Student: The target is an RNA-processing protein, or possibly one domain of it.

Target sequence: MFEYKLKIPKARVNVLIGKEGRDKKRIEEELNVKIEIKGNEITIKGEDSLNSWTAQRIVKAIARGFSPQVALLLKNENYVFDLLDIKDWVGRSKKALVRLKGRVIGREGKAKKTIEEMCNVHISIYGKTIAIIGKAYNVDLARKAIVRLLEGAKHSTVYRMLEKNRRKLKMSDLSW

Starting minibinder: RLTKRERYKKRYKYFFFFQFLFKLLKKFKKRFSKSGDKEVKEIIEEFLEQFLKFADEFEDFKLQ

The predicted pose of the binder on its target:
Amino acid sequence: MFEYKLKIPKARVNVLIGKEGRDKKRIEEELNVKIEIKGNEITIKGEDSLNSWTAQRIVKAIARGFSPQVALLLKNENYVFDLLDIKDWVGRSKKALVRLKGRVIGREGKAKKTIEEMCNVHISIYGKTIAIIGKAYNVDLARKAIVRLLEGAKHSTVYRMLEKNRRKLKMSDLSW
Amino acid sequence: RLTKRERYKKRYKYFFFFQFLFKLLKKFKKRFSKSGDKEVKEIIEEFLEQFLKFADEFEDFKLQ
């Protein structure tokens, strides 16, 4: 028996549950776990170590702003979840936090969308975190792009870096 | 003394190695899940459990 306990933002609890409990039930069925919810405390119990661990990763992804559908990609062994804490770059400055989030999102969300499209990843900016779901090589490249933006690099410089590496991303999708 | 930012950078130095090892452990678990050799299955499960604990410790982050 394996057990994971975690707290998630209260605003994300209903997203985890889903309409008529649909999303919680799907996670439980696909990973053969039981998810117990008490307020914002989530307890995950299962008989398999890997499945139980994977279920807690899925719940973490939902907690950081991903839809259950995107979070369930983590059931696939090729997909990884990576989490950045923006506070590591700004400390306690709320003004700096808002500014750096704005750089990563971009006007009308275009910077975020561009990185998602170029790297073939899903990105969620929620509270003080930036989360990435995708295949390992794609996630690593997306993380490097985001860190460059957090460090103050121009968007054009970051996009050129991503374009330079685009051939490698396409090769990683080919069967050899 | 390392800041959180420097620790994140140091953590990702080994990102692909950890992904490789994780995939390898999953392959062994899957391949030997039908094995009658109880000792081999237990060893693989023990390594996987320690690896998952290790992965969680480096990603320990409050979600609230």
């Amino acid at each position: 028996m394996f057990e994971y306990k975690l707290k998630i933002p209260k605003a994300r609890v209903n997203v985890l549950i889903g309409k008529e409990g649909r999303d919680k039930k799907r996670i439980e069925e696909e990973l053969n776990v039981k998810i117990e919810i008490k307020g914002n405390e989530i307890t995950i119990k299962g008989e398999d170590s890997l499945n139980s661990w994977t279920a807690q990763r899925i719940v973490k992804a939902i907690a950081r702003g991903f839809s259950p559908q995107v979070a369930l990609l983590l059931k696939n062994e090729n997909y990884v979840f990576d989490l950045l804490d923006i506070k590591d770059w700004v400390g306690r400055s709320k003004k700096a936090l808002v500014r750096l989030k704005g750089r990563v999102i971009g006007r009308e969300g275009k910077a975020k969308k561009t990185i998602e499209e170029m790297c073939n990843v899903h990105i969620s900016i929620y509270g003080k975190t930036i989360a990435i779901i995708g295949k390992a090589y794609n996630v690593d490249l997306a993380r490097k792009a985001i860190v460059r933006l957090l460090e103050g690099a121009k968007h054009s410089t970051v996009y050129r870096m991503l374009e330079k590496n685009r051939r490698k991303l396409k090769m990683s999708d080919l069967s050899w | 003394r390392l800041t959180k930012r420097e620790r994140y950078k140091k953590r990702y130095k080994y990102f692909f190695f950890f992904q490789f090892l994780f995939k390898l452990l999953k392959k062994f678990k899957k391949r030997f899940s039908k094995s009658g050799d109880k000792e081999v299955k237990e060893i693989i499960e023990e390594f996987l459990e320690q690896f998952l604990k290790f992965a969680d410790e480096f990603e320990d982050f409050k979600l609230q």

All structures and effects here come from computation rather than experiment.

Assume Gln19Phe and Leu52Arg are introduced into the binder. Is binding predicted to drop?

Tutor: Yes, it's predicted to drop sharply. In the parent, Gln19 on the first helix rests against target Val80, and Leu52 on the second against target Trp53. The mutant has no reliable placement. Arginine may suit that aromatic surface poorly, but either swap could be responsible.

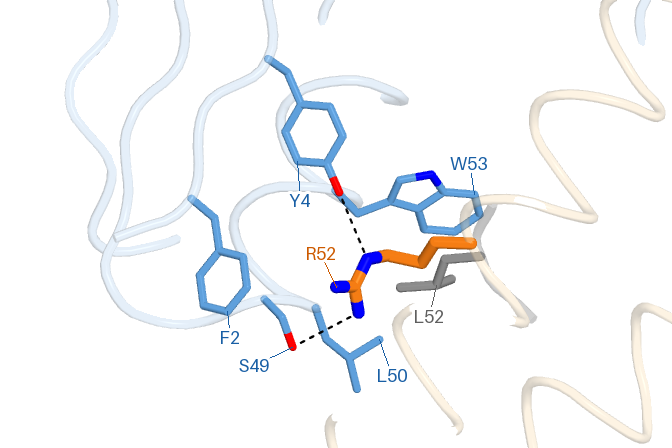
Leu52Arg near target Ser49, Leu50 and Trp53, with the old side chain gray, the new one orange and target residues blue. In every panel, a dashed line is a polar contact in that particular model; the text goes by what most predictions agree on, which may be fewer bonds.

Student: Describe the change in predicted affinity from Gln19Asn.

Tutor: Predicted affinity falls. Asparagine keeps the amide but is one carbon shorter, and only grazes target Val80. Binder Tyr12 and Phe15 gain contacts, yet reach at position 19 seems to matter more.

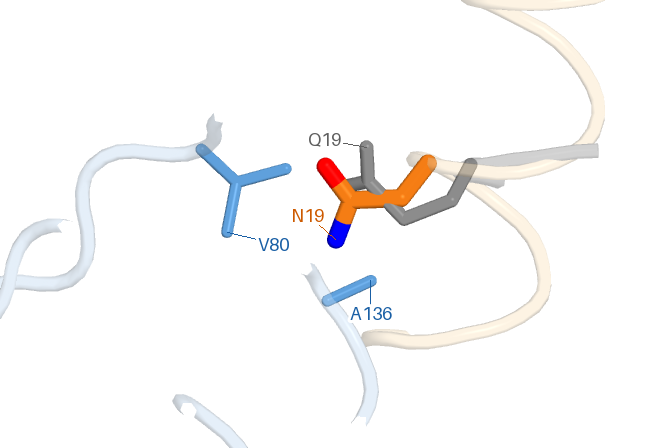
Gln19Asn with target Val80 and Ala136.

Student: Do Phe15Tyr and Phe16Tyr compromise predicted recognition of the target?

Tutor: Yes, it's compromised. Both phenylalanines lie against target Ala136 and Asp140, and Phe16 also meets Tyr137. Added hydroxyls might crowd this patch or be costly to bury, though the mutant's position is too uncertain to tell.

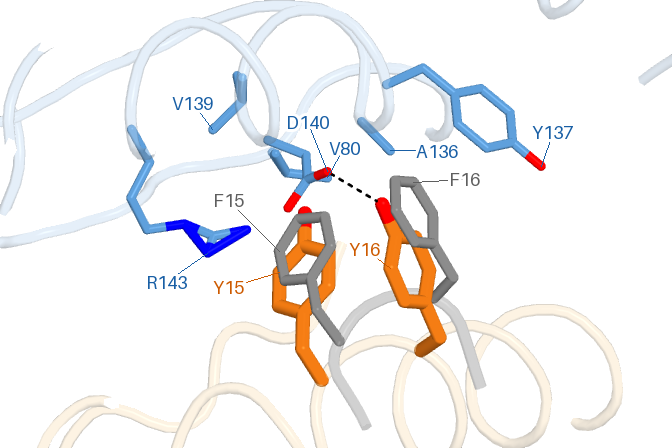
Phe15Tyr and Phe16Tyr with target Val80, Ala136, Tyr137 and Asp140.

Student: Rate Arg5Lys with Lys9Ile as positive, negative or null for predicted affinity.

Tutor: Null, most likely, so the parent stays. Position 5 loses its salt bridge to target Glu151, and position 9 has no lasting contact before or after. A new bridge from binder Arg7 to target Asp88 may compensate.

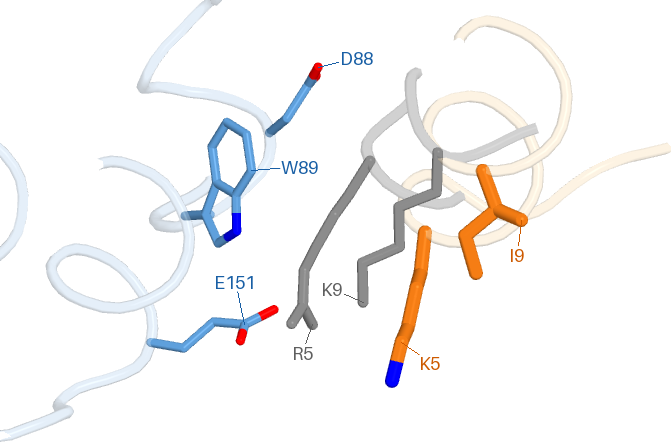
Arg5Lys and Lys9Ile with target Asp88, Trp89 and Glu151.

Student: Before Arg5Met and Phe16Leu go on an order sheet, are they predicted to hurt binding?

Tutor: Yes, predicted binding suffers badly, and no dependable complex emerges. Methionine cannot bridge to target Glu151, but that loss was just tolerated. Suspicion therefore leans toward removing the Phe16 ring from target Ala136, Tyr137 and Asp140, though this isn't isolated.

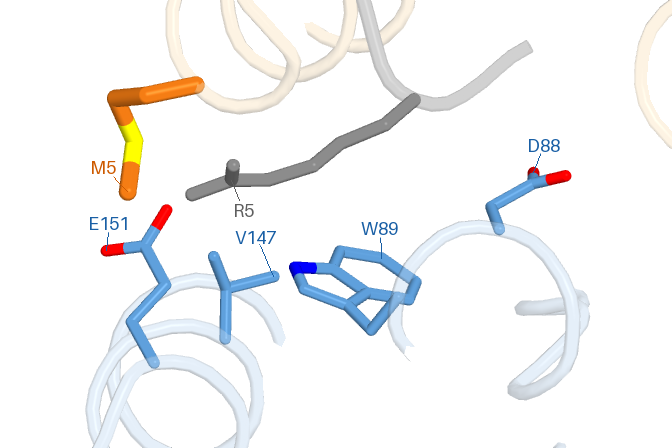
Arg5Met, overlaid on the parent's pose, with target Asp88, Trp89, Val147 and Glu151.

Student: If the parent acquires Glu6Gln, which way does predicted binding move?

Tutor: Probably nowhere, and the swap isn't kept. Neither side chain engages the target consistently, so this charge seems to matter little.

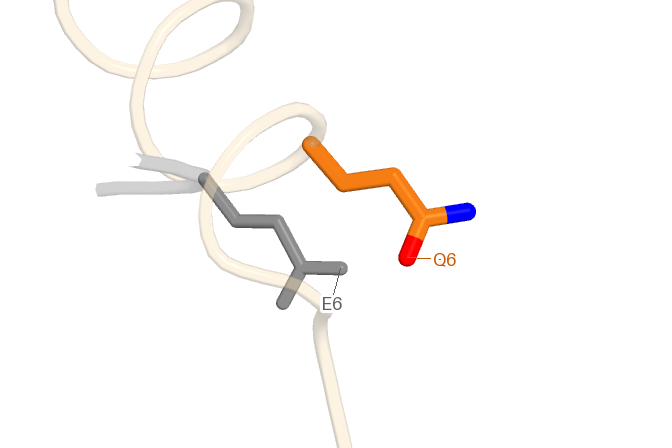
Glu6Gln, with no target residue near enough to draw.

Student: Assume Glu45His and Leu63Asp are introduced. Is binding predicted to drop?

Tutor: Yes, steeply, and the model cannot settle on a placement. Glu45 hydrogen-bonds to target Ser49, although it sits near the like-charged Asp48. Leu63, at the end of the second helix, leans on target Lys60 and Arg64. Aspartate might seem suited to those basic residues, but their carbon stems may prefer leucine. Either swap could contribute.

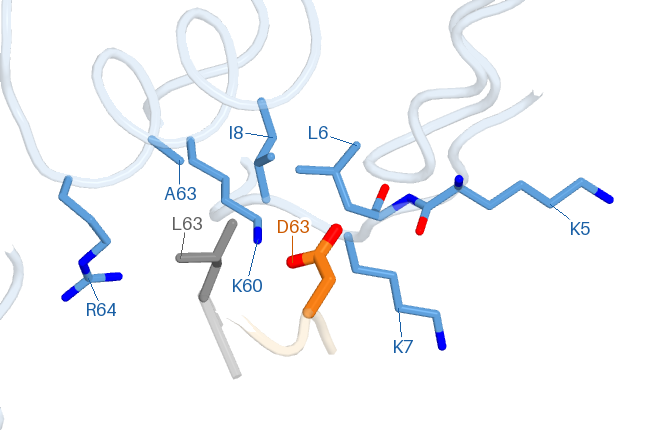
Leu63Asp, overlaid on the parent's pose, with target Lys60, Ala63 and Arg64.

Student: What change in predicted affinity comes from Lys9Leu with Leu52Ser?

Tutor: Predicted affinity falls a long way, with no trustworthy pose. Lys9 has no stable partner and was replaced earlier without apparent harm. The likelier cause is that small, polar serine cannot cover target Trp53 as Leu52 does.

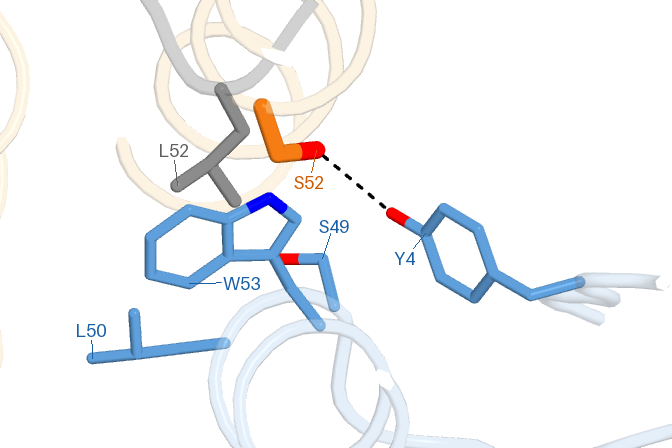
Leu52Ser with target Ser49, Leu50 and Trp53.

Student: Do Tyr8Lys and Leu63Asn compromise predicted recognition?

Tutor: Yes, it's compromised. Lys8 forms a salt bridge with target Asp88, where tyrosine had no consistent contact. But Asn63 gives up target Lys60 and Arg64 and only brushes Leu83, while binder Phe15 leaves target Ala136 and Asp140. Those losses may outweigh the bridge.

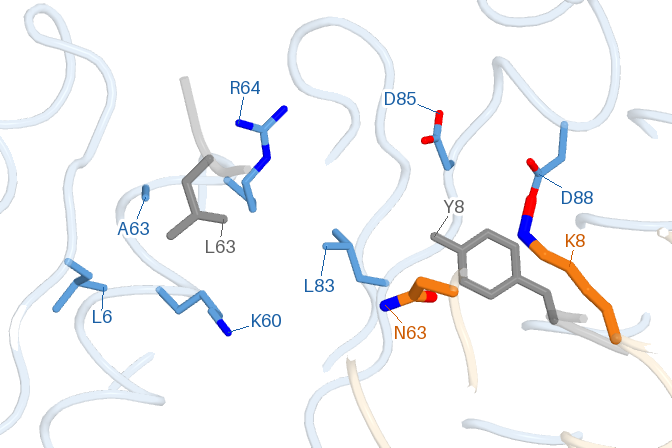
Tyr8Lys and Leu63Asn with target Lys60, Arg64, Leu83 and Asp88.

Student: Is Lys26His with Lys29Glu positive, negative or null for predicted affinity?

Tutor: Strongly negative, most likely, with no convincing placement. Both lysines lie along target Leu50. Lys26 also hydrogen-bonds to the backbone of target Glu77, and Lys29 pairs with Asp48. Histidine has less reach and glutamate should repel Asp48, so both plausibly suit these acidic loops poorly.

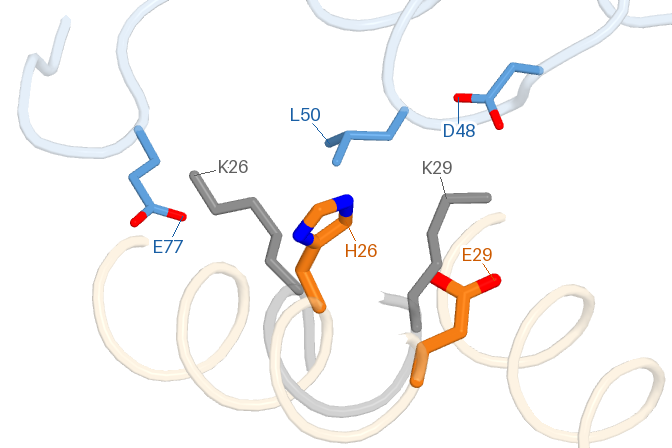
Lys26His and Lys29Glu, overlaid on the parent's pose, with target Asp48, Leu50 and Glu77.

Student: Before ordering Ile43Ala with Ala55Met, should I expect them to hurt binding?

Tutor: No, they're predicted to help, and this mutant becomes the parent. Both sit on the second helix. Position 43 makes no lasting target contact either way, and Met55, like alanine, only skims target Trp53. The contacts don't explain the gain.

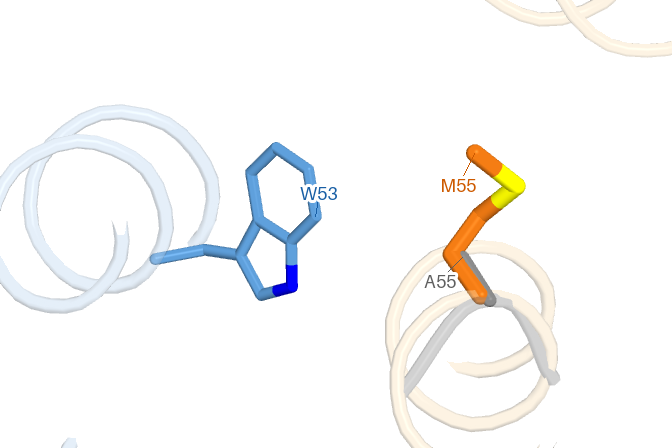
Ala55Met beside target Trp53.

Student: If this parent acquires Arg5Leu and Lys9Glu, where does predicted binding go?

Tutor: It probably stays flat, so neither is kept. Leu5 merely grazes target Glu151, and position 9 still lacks a partner. Binder Lys4 gains a hydrogen bond to the backbone of target Trp89. Again, the Arg5 salt bridge looks dispensable.

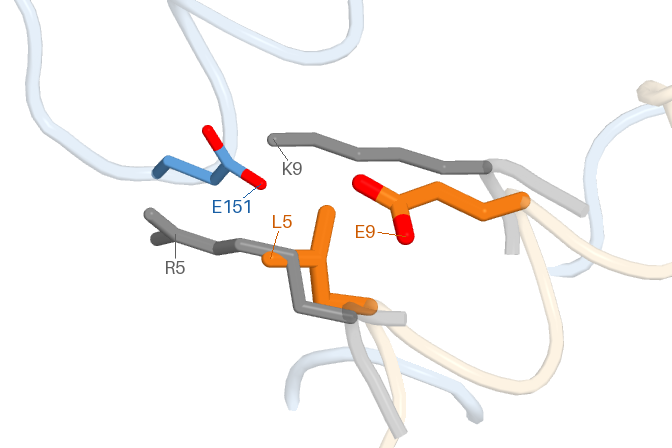
Arg5Leu and Lys9Glu with target Glu151.

Student: Assume Tyr12Arg is introduced. Is binding predicted to drop?

Tutor: Yes, it's predicted to drop. Tyr12 hydrogen-bonds to target Asp82 and lies against both it and Arg143. Arginine trades these for a salt bridge with target Asp140, which binder Phe15 stops touching. One charge pair apparently cannot replace the ring's fit.

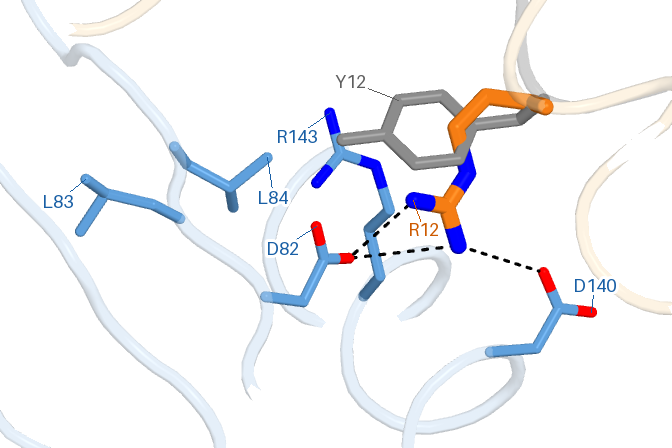
Tyr12Arg with target Asp82, Asp140 and Arg143.

Student: Describe what Tyr8Lys with Lys29Arg does to predicted affinity.

Tutor: Predicted affinity rises, and both are carried forward. In the current parent, Tyr8 touches target Trp89, Arg143 and Val147; lysine instead bridges to Asp88. Arg29 keeps the bridge to target Asp48 but loses Leu50, and binder Tyr12 leaves target Asp82. Neither swap can take sole credit, though Tyr8Lys appearing here casts more suspicion on Leu63Asn in their earlier pairing.

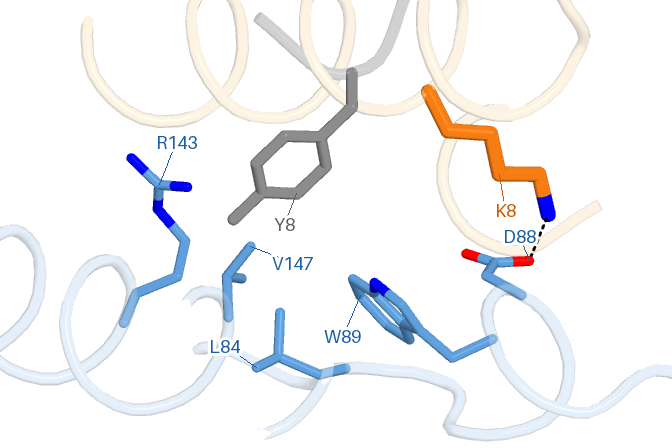
Tyr8Lys with target Asp88, Trp89, Arg143 and Val147.

Student: Does Lys23Ile compromise predicted recognition?

Tutor: No, it improves, giving a new parent. Lys23 hydrogen-bonds to target Asn78 and touches Trp176. Isoleucine nestles against Asn78, while binder Lys27 now supplies a hydrogen bond to it. The interface seems to gain nonpolar packing without sacrificing the polar link.

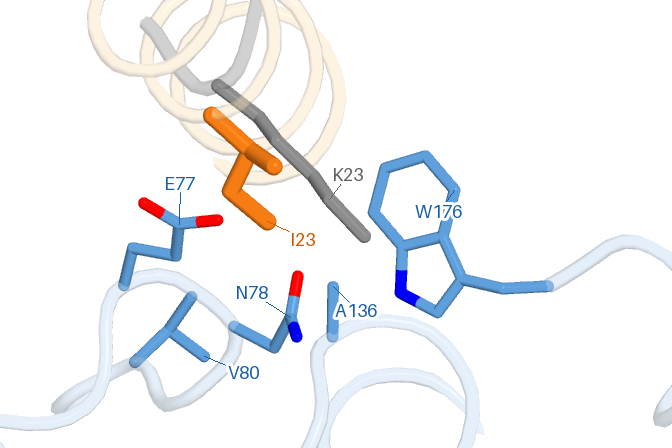
Lys23Ile with target Asn78, Val80 and Trp176.

Student: Rate Leu52Gly with Leu63Glu for predicted affinity: positive, negative or null?

Tutor: Negative, most likely. Leu52 covers target Ser49, Leu50 and Trp53, whereas glycine offers only a backbone hydrogen bond to Trp53. Leu63, now against target Leu83 and Leu84, becomes a glutamate that bridges to Arg143 and hydrogen-bonds to the Asp85 backbone. These polar gains apparently don't repay the lost hydrophobic contact, and glycine may also loosen the helix.

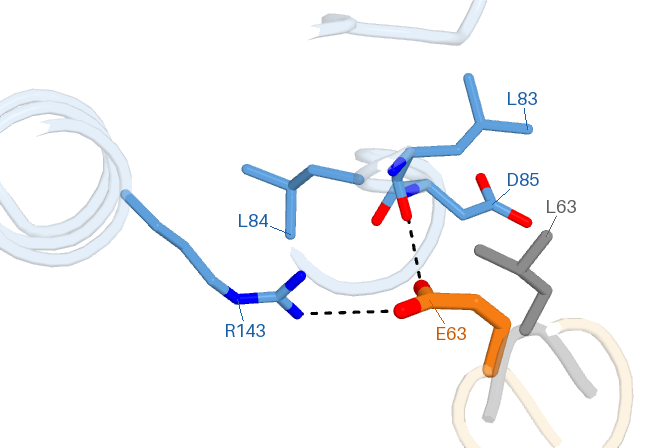
Leu63Glu with target Leu83, Leu84, Asp85 and Arg143.

Student: Before Glu59Asp goes on an order sheet, is it predicted to hurt binding?

Tutor: Yes, predicted binding suffers greatly. Glu59 bridges to both Arg57 and Lys60 on the target, while the shorter aspartate holds only Arg57. The binder's bridges from Lys9 to target Glu151 and from Lys30 to target Glu77 also vanish. Reach seems to count as well as charge.

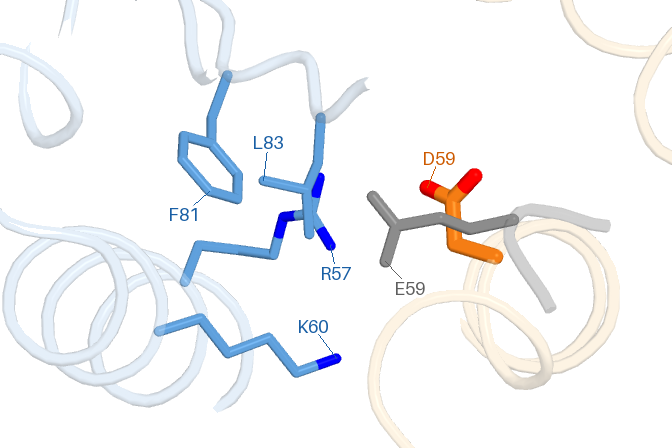
Glu59Asp with target Arg57 and Lys60.

Student: If the parent acquires Phe22Leu and Lys30Arg, which direction does predicted binding move?

Tutor: Upward, most likely, and both are kept. Leu22 retains target Trp53 but lets go of Leu50, and Arg30 preserves the bridge to Glu77. Binder Tyr12 gains target Trp89, and binder Gln19 hydrogen-bonds to the backbone of target Phe81, while some other contacts fade. A small reseating may explain the gain, which can't be assigned to either swap.

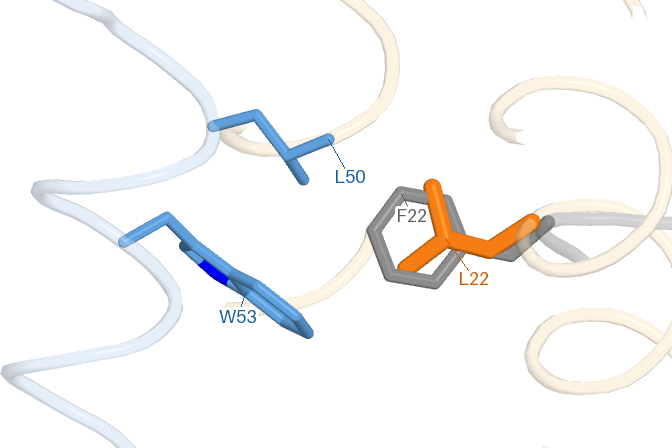
Phe22Leu with target Leu50 and Trp53.

Student: Which design is best overall?

Tutor: That last mutant. It carries Tyr8Lys, Phe22Leu, Lys23Ile, Lys29Arg, Lys30Arg, Ile43Ala and Ala55Met, and is predicted to bind far better than the start, with a confidently modelled interface.

Final sequence: RLTKRERKKKRYKYFFFFQFLLILLKKFRRRFSKSGDKEVKEAIEEFLEQFLKFMDEFEDFKLQ

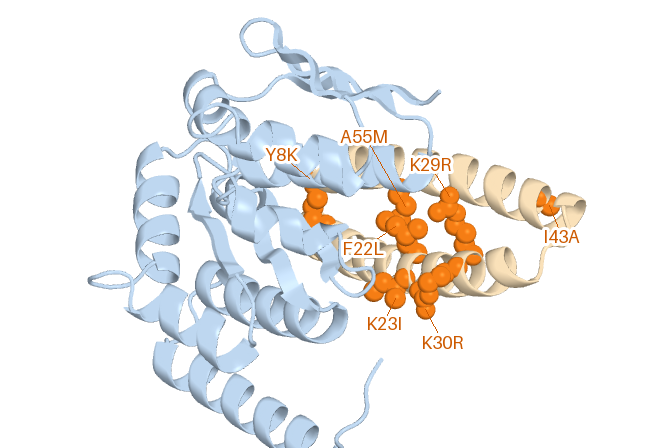
The final complex, with the target pale blue, the binder pale orange and side chains changed from the start as orange spheres.

Student: What does this target want from a binder?

Tutor: The predictions favor a hydrophobic center bordered by matched charges. Binder Leu22, Leu52 and Met55 gather around target Trp53, Ile23 lies on target Asn78 and Val80, and Leu63 meets target Leu83. On the first helix, they favor tyrosine at 12 against target Leu84, Trp89 and Arg143, phenylalanine at 16 against Ala136 and Asp140, and glutamine at 19, long enough to reach Val80.

Long, basic side chains at binder positions 8, 26, 29 and 30 suit the target's acidic loops at Asp88, Glu77 and Asp48. At 59, glutamate is favored for spanning target Arg57 and Lys60. Positions 5, 6 and 9 appear tolerant.

The predictions argue against shortening Gln19 or Glu59 and against arginine at 12. With less certainty, since those swaps came in pairs, they also discourage replacing Leu52 or Leu63 with polar or tiny residues, altering the rings at 15 and 16, and placing an acid at 29.